Client: A tyrosine, one of several on the target's strands, is the landmark of this site. The target is a lipocalin/cytosolic fatty-acid binding domain-containing protein from Pecora, and the binder is an antibody Fv.

Target sequence: MKVLVLSLLLGLVCDAQEADDQKTLSQLSGKWRTVYIASTRPEKIAEDGPFRAHVRYLVFDGEQGTVDFYFYVKLNGEWVAKHVTGQKTENNTYVVEYEGENKFEVIYASDTVLVVSVVNKDKNKKCGEIQLAGIFVKVNDIEEKALEIFKELLKLKGIEEKYIVNFFKGGDCPPCA

Starting binder: VH: QVQLQQSRAELARPGASVKMSCKASGYTSINNIMQWVKQRPGQALEWIGYINLNKGTTKNNQKFKDKATLTADKSSSTAYMQLSSLTSDDSAVYYCARKVHAPEYWGQGTTLTVSS VL: DIVLTQSPAILSVTPGDSVSLSCRASQSISEYLHWYQQRSHESPRLLITYTFFLPSGIPSRFSGNGSGTDFTLNINSVETEDFGMYFCQQSTSFPFTFGGGTKLEIK

Structure prediction before any mutation:
Amino acid sequence: MKVLVLSLLLGLVCDAQEADDQKTLSQLSGKWRTVYIASTRPEKIAEDGPFRAHVRYLVFDGEQGTVDFYFYVKLNGEWVAKHVTGQKTENNTYVVEYEGENKFEVIYASDTVLVVSVVNKDKNKKCGEIQLAGIFVKVNDIEEKALEIFKELLKLKGIEEKYIVNFFKGGDCPPCA
Amino acid sequence: QVQLQQSRAELARPGASVKMSCKASGYTSINNIMQWVKQRPGQALEWIGYINLNKGTTKNNQKFKDKATLTADKSSSTAYMQLSSLTSDDSAVYYCARKVHAPEYWGQGTTLTVSS
Amino acid sequence: DIVLTQSPAILSVTPGDSVSLSCRASQSISEYLHWYQQRSHESPRLLITYTFFLPSGIPSRFSGNGSGTDFTLNINSVETEDFGMYFCQQSTSFPFTFGGGTKLEIK
């Protein structure tokens, strides 16, 4: 399945097809695993951070215009299962209530990889907008193109690569249940 | 926090109609779907259908198309199900539940007894 | 309609035993299978959604696996509170359907 790449990555988007079919995003539903998350606020993705999200399942519902996120976070040393729902605003853009308001965008997607962008307005509202980016995979392999797009996204968001959290290198894993 | 409060038990005669309710509280309205499920004693659950509380649109199991009518009052976050032309086969516990695919929140059930 | 066949109909076990409950679909439902527990006189409780995911508050002794047509609910070291009915449900196509259930009872 070929997927949409947003114009944010102009050097790479000429090879991407634009998908405006809601049925195409619905085909992305399934098991996903977080590989990388990066943020302008590293404490939000550090240990016990609310955006250190171990994704397990995503459901894109084209008829209802929703996306459901099923994930784990570690809070106060304990794994907590989370389920949040986002409402579609544009073809690949959703508003999600979680630790404040989030604008979730699918930047690049294939059958096996998602590159995503999140802009968070913290519930305290004094911190301004928080930039986040991530890669989710269905298999233990990241397409070279997806990694290139992710790194360009980090540059656009002003996130240094040293702030990337690698979920596959940590020994800390939520229950396989 | 999310709570679904269903109306009290109903006793009805064959041929009558009943209307039961399910009021949602304690949550945001991002997911607007309310489902209805039937359970006869000692039997499996049967899906009746759902209603979108915001839009009023429905999806109905064909088996219940002429039996159950789903409506909603958006201002009170309340879903209604009317059962018509009652028979003894309609004696069951009826549950409301949130979300389309995998309802996580269930009401306590409304028992309907149809007897002559 | 997609038929879900659960087996066995009854499992009689002693607390501490580990058990597996089967649910088979009449056609592929991908991973859109959900498991519910229903104790006597209670509403159903979602145990597992999308085959694998345990909602908050579900003990880790529960787990699920499968894909397509063949699905399993596992309970590692059954506790006395686990006795009751277990149903599977598919959500790949309308109408949504439930299995006939497996009763887990004390031996």

Consultant: That landmark is Tyr57. All structures and binding effects here are computed, not observed. H: and L: mark the binder's heavy and light chains, each numbered sequentially, and unprefixed residues are the target's. Each mutant is built on the running best and compared with it.

Client: Would the binder bind better or worse after H:I33V?

Consultant: Better, by prediction, so it becomes the running best. In CDR-H1, valine rests against Gln64 as isoleucine does. H:Asn52 gains a hydrogen bond to Gln64, and H:Lys99 a salt bridge with Asp68. The shorter side chain may let these polar neighbors approach.

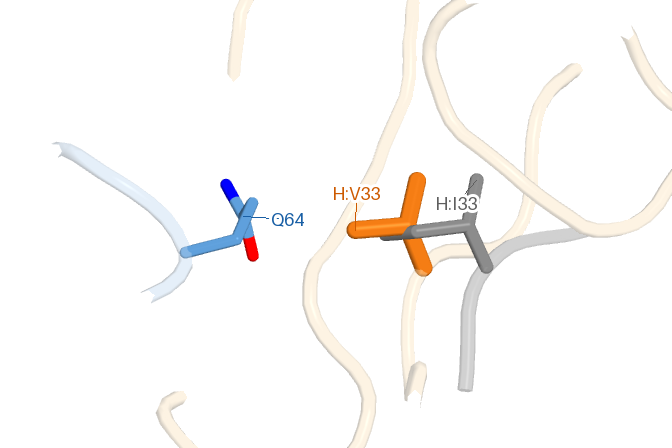
H:I33V beside Gln64, with the old side chain gray, the new one orange and target residues blue. These views use one predicted model apiece and draw its polar contacts as dashes; the text counts only contacts that most of the models share.

Client: If L:Y32R were made, would you call the result a stronger or weaker binder?

Consultant: Much stronger in the prediction, and it is carried forward. This CDR-L1 tyrosine only grazes Ser29 and Tyr57. Arginine does the same and also brushes Val59, while H:Val100 loses its packing against Gln64. These contacts don't explain so large a gain.

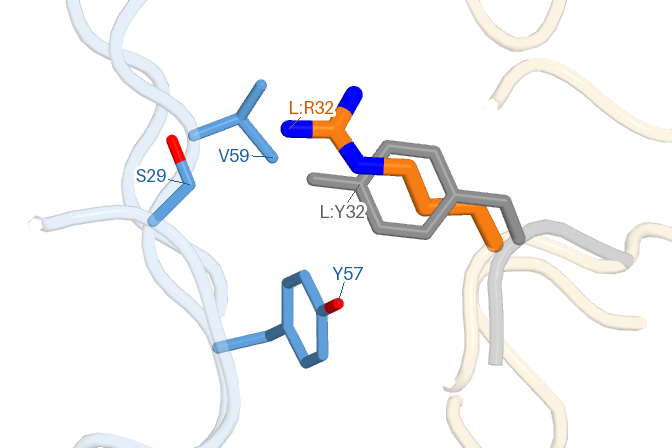
L:Y32R with Ser29, Tyr57 and Val59.

Client: Would the H:N54Y mutant lose grip on the target?

Consultant: No, its predicted grip stays about the same, so the running best stands. Neither residue at this CDR-H2 position makes steady contact, so the ring presumably has nothing to lean on.

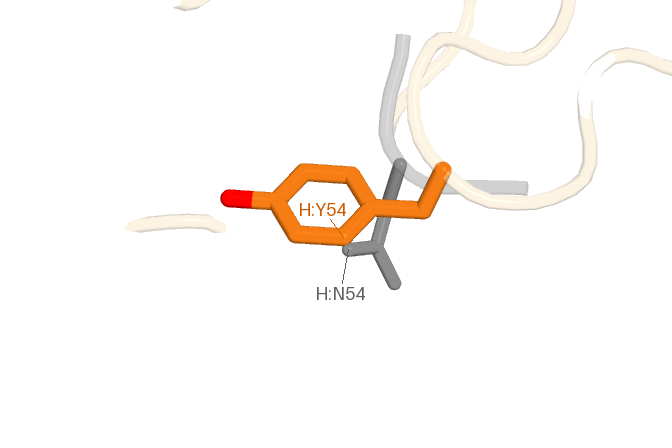
H:N54Y, with no target residue close enough to draw.

Client: Would H:V33H strengthen the binder's grip?

Consultant: No, the modelled grip weakens, and valine stays. Histidine keeps the packing against Gln64 and adds a hydrogen bond to it. But H:Asn52 loses its own bond to Gln64, and Glu63 loses a hydrogen bond from H:Tyr50 and a salt bridge from H:Lys59. Valine outdoing both isoleucine and histidine suggests that bulk here disturbs the polar network.

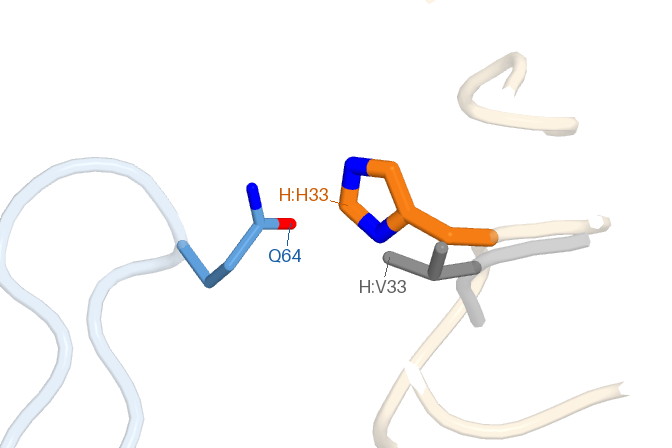
H:V33H beside Gln64.

Client: Should I expect L:F52I to leave binding intact, or change it?

Consultant: Expect a large change for the worse, so it is dropped. In CDR-L2, phenylalanine lies against Lys31, Tyr57 and Ala177, whereas isoleucine keeps only Ala177. A flat ring can cover both a lysine's hydrocarbon stem and another ring, which a short, branched side chain probably cannot.

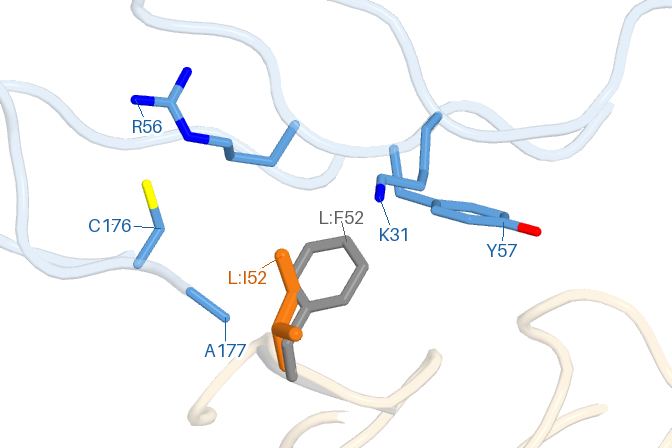
L:F52I with Lys31, Arg56, Tyr57, Cys176 and Ala177.

Client: Suppose H:I30V were introduced. What would happen to binding?

Consultant: Little change is predicted, and isoleucine stays. Both side chains sit against Thr85, Gly86 and Gln87 from CDR-H1, so the extra carbon seems dispensable on this stretch of strand.

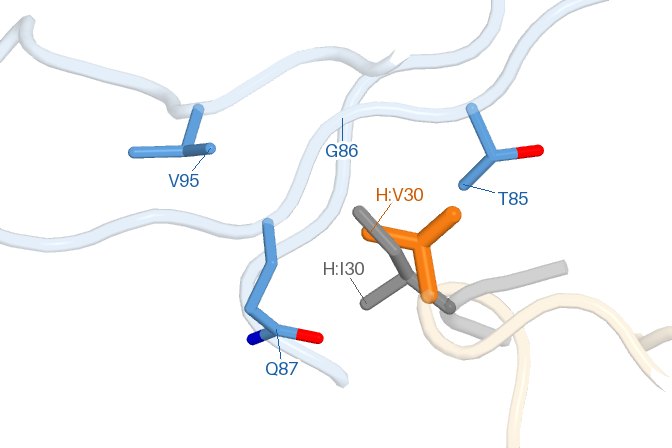
H:I30V with Thr85, Gly86, Gln87 and Val95.

Client: Would binding be better or worse after L:L54A?

Consultant: Worse, the prediction says, so leucine remains. Both residues merely skim Tyr72 and Ala81, and the contacts don't account for the loss. Leucine might support the shape of CDR-L2, where its neighbor L:Phe53 lies across Arg56, Tyr70, Phe71, Tyr72 and Ala81.

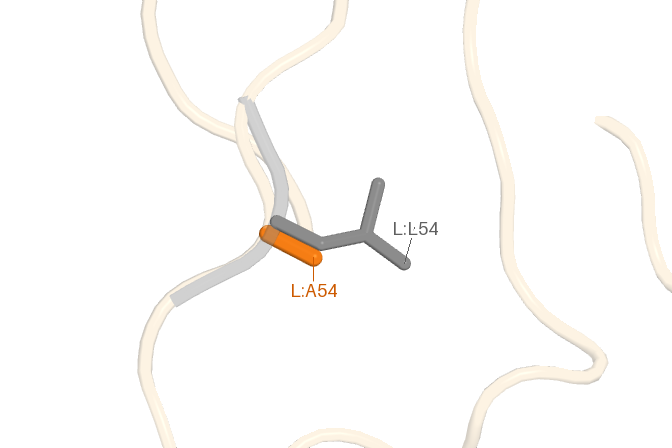
L:L54A, with no target residue near enough to show.

Client: Would you call the L:T49M mutant a stronger or weaker binder?

Consultant: Weaker, as modelled, and it is set aside. This framework position just before CDR-L2 presses against Tyr70 with either side chain. The longer, more flexible methionine may fit less comfortably, though the contacts show no cause.

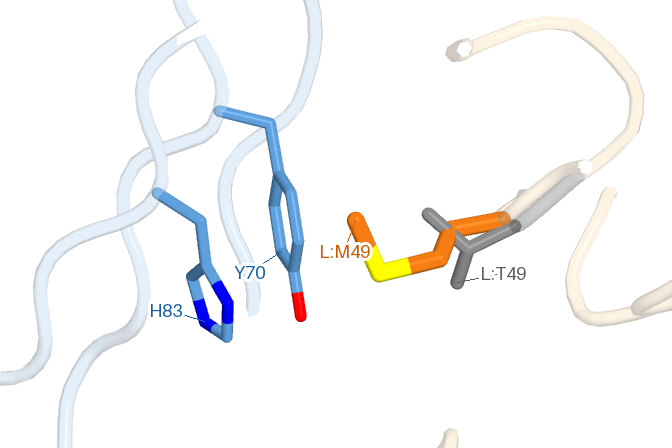
L:T49M with Tyr70 and His83.

Client: Would the H:V100N mutant lose grip?

Consultant: No, its grip is predicted to tighten, making it the running best. In CDR-H3, valine hardly reaches Asp61, while asparagine hydrogen-bonds to it. H:His101 also settles against Val59 and Asp61, and H:Ile30 against Glu97, although H:Tyr50 loses its bond to Glu63. A compact hydrogen-bond donor plausibly suits the carboxylate better than a hydrocarbon does.

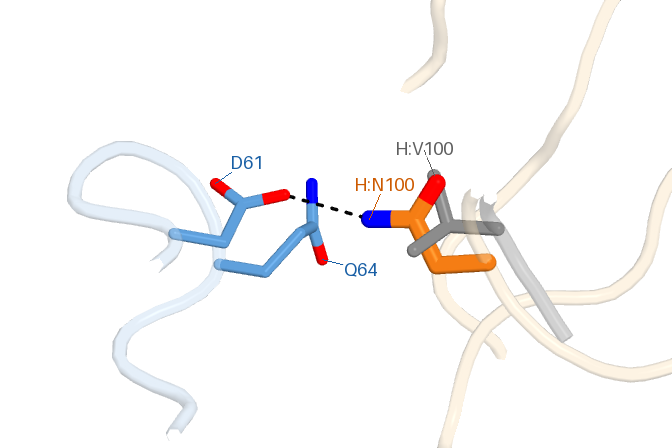
H:V100N with Asp61 and Gln64.

Client: Would L:F52L strengthen the grip?

Consultant: No, the computed grip weakens, and phenylalanine stays. Like isoleucine, leucine holds on to Ala177 but lets go of Lys31 and Tyr57. Being hydrophobic is apparently not enough here, and the ring's shape and reach seem to matter.

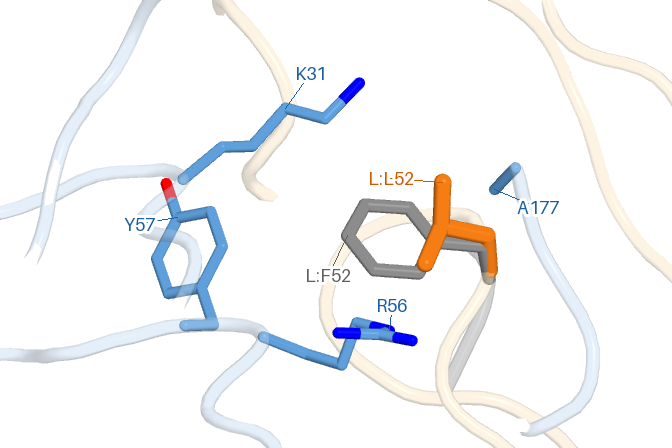
L:F52L with Lys31, Arg56, Tyr57 and Ala177.

Client: Should L:E31D leave binding intact, or change it?

Consultant: It is expected to leave it intact, and the running best is unchanged. In CDR-L1, glutamate hydrogen-bonds to Tyr57 and nestles against both it and Lys31. The shorter aspartate gives up Lys31 but keeps the bond and packing with Tyr57, which may be the more important partner.

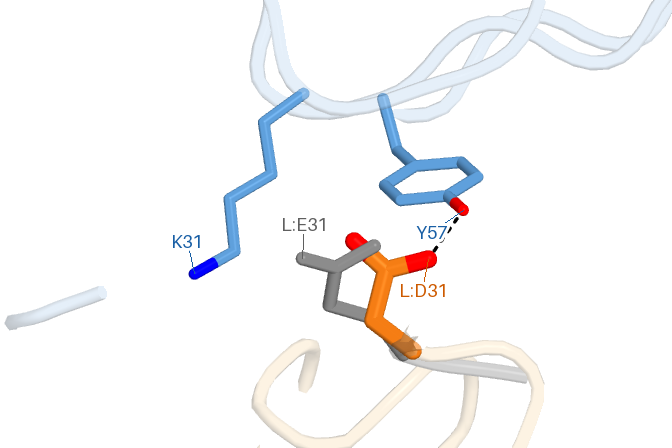
L:E31D with Lys31 and Tyr57.

Client: Suppose L:Y50R were introduced. What would happen?

Consultant: Predicted binding weakens sharply, so it is discarded. This CDR-L2 tyrosine spans Tyr57, Val59 and Tyr70, while arginine retains only Tyr70, and the pose shifts. L:Thr49 picks up His83 and L:Phe53 picks up Tyr57, but H:Ile30 comes away from Thr85, Gly86 and Glu97. A flexible, charged side chain seems a poor substitute on this largely hydrophobic patch, where the ring may anchor the whole Fv.

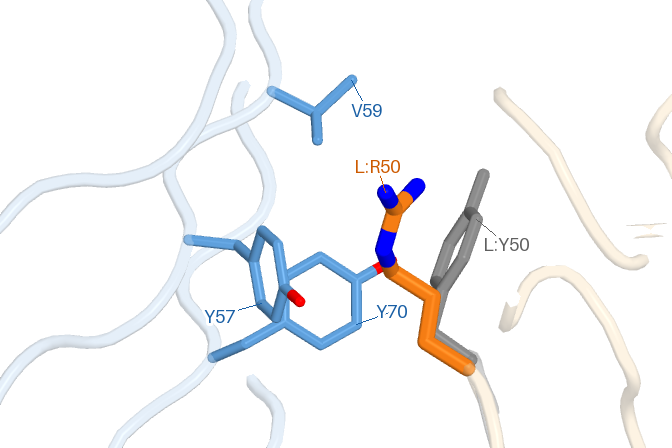
L:Y50R with Tyr57, Val59 and Tyr70, the old binder laid onto the new pose.

Client: Would binding be better or worse after H:N100R?

Consultant: Worse, according to the prediction, so asparagine stays. In place of asparagine's hydrogen bond, arginine forms salt bridges with Asp61 and Glu63 and leans on Asp61 and Gln64. H:Tyr50 regains its bond to Glu63, and H:Ile30 trades Glu97 for Gln87. However, H:Lys59 loses its salt bridge with Glu63, and H:His101 its packing against Asp61. The long side chain may be competing with its neighbors for the same acids.

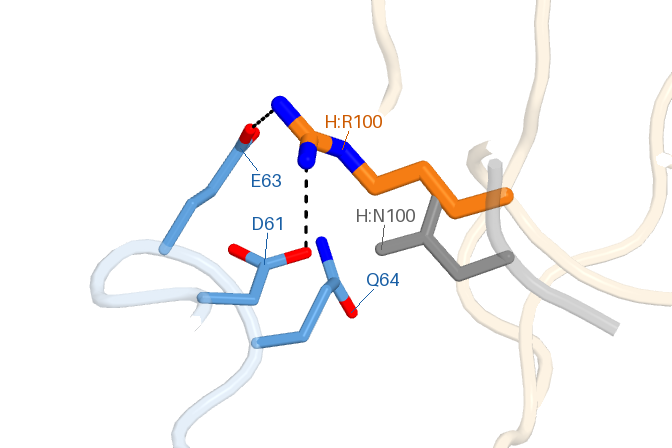
H:N100R with Asp61, Glu63 and Gln64.

Client: Would H:E104S make a stronger or weaker binder?

Consultant: Neither; it is modelled as comparable and isn't adopted. This CDR-H3 glutamate hydrogen-bonds to His83, whereas serine has no steady contact. Packing of H:Ile30 with Glu97 and of H:His101 with Val59 also lapses. The His83 bond seems to add little, perhaps because water can satisfy both partners.

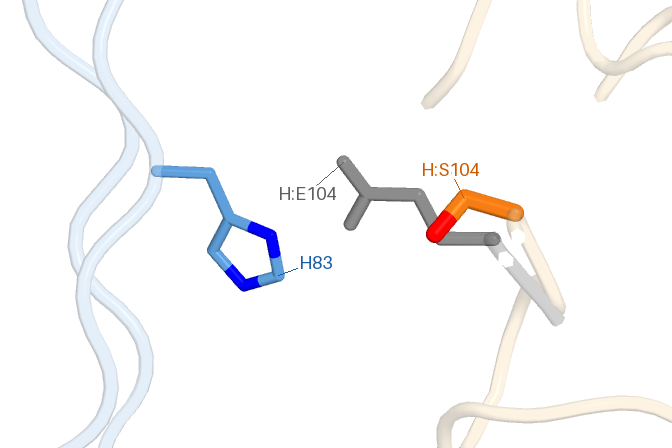
H:E104S beside His83.

Client: Would the H:I30P mutant lose grip?

Consultant: No, the expected grip is much the same, and isoleucine remains. Proline keeps Thr85 and Gly86 and touches Gln87 instead of Glu97, while H:His101 stops packing against Asp61. Together with valine, this suggests that various modest nonpolar side chains can cover this spot.

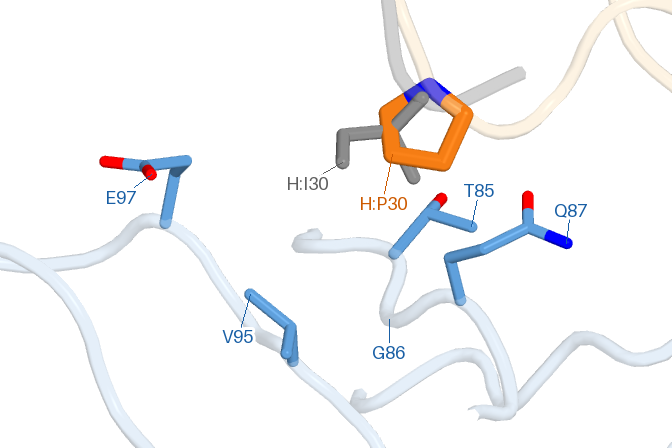
H:I30P with Thr85, Gly86, Gln87, Val95 and Glu97.

Client: Would H:N31S strengthen the grip?

Consultant: No, predicted binding stays roughly where it is, and the running best holds. In CDR-H1, both small polar residues just brush Thr85. H:Tyr50 gains contact with Gln64 while H:His101 loses Val59, with no apparent net effect.

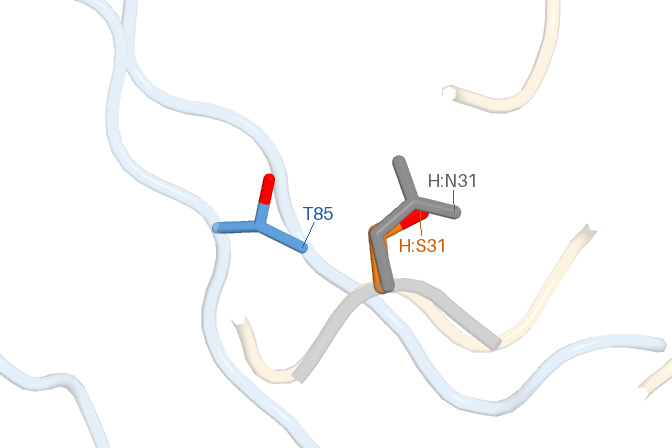
H:N31S beside Thr85.

Client: Which design comes out best overall?

Consultant: The one carrying H:I33V/H:V100N/L:Y32R. It is predicted to bind far better than the starting design, with a confidently modelled interface.

Final binder: VH: QVQLQQSRAELARPGASVKMSCKASGYTSINNVMQWVKQRPGQALEWIGYINLNKGTTKNNQKFKDKATLTADKSSSTAYMQLSSLTSDDSAVYYCARKNHAPEYWGQGTTLTVSS VL: DIVLTQSPAILSVTPGDSVSLSCRASQSISERLHWYQQRSHESPRLLITYTFFLPSGIPSRFSGNGSGTDFTLNINSVETEDFGMYFCQQSTSFPFTFGGGTKLEIK

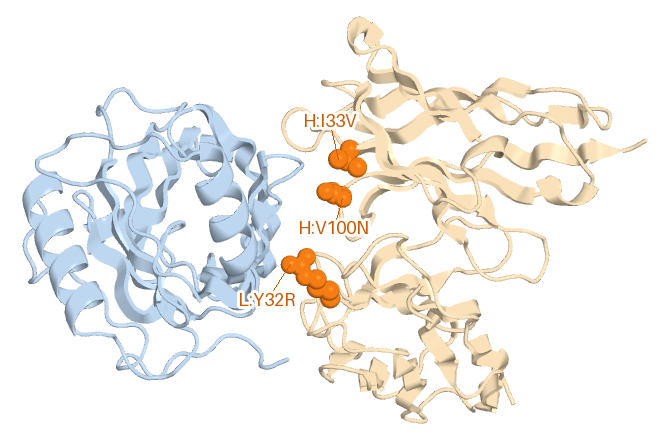
The whole final complex, with the target pale blue, the binder pale orange and side chains that differ from the start as orange spheres.

Client: What does this target want from a binder?

Consultant: The predictions favor aromatic rings in CDR-L2: L:Tyr50 across Tyr57, Val59 and Tyr70, and L:Phe52 against Lys31, Tyr57 and Ala177. L:Phe53 also makes broad contact, though no mutant tests it. Nearby, they favor keeping L:Thr49 and L:Leu54, and L:Arg32 brings a large predicted gain that remains unexplained. Either acid at L:31 serves as a partner for Tyr57.

Around Asp61, Glu63 and Gln64, they favor compact side chains. H:Asn100 bonds to Asp61, and H:Val33 appears to leave room for H:Asn52 to reach Gln64 and H:Lys59 to reach Glu63. Positions H:30, H:31, H:54 and H:104 tolerate the mutations tried.

The predictions argue against replacing the L:50 ring with arginine or the L:52 ring with a branched aliphatic. They also disfavor bulky residues at H:33 and H:100, where a new hydrogen bond or salt bridge can come at the expense of the neighbors' contacts.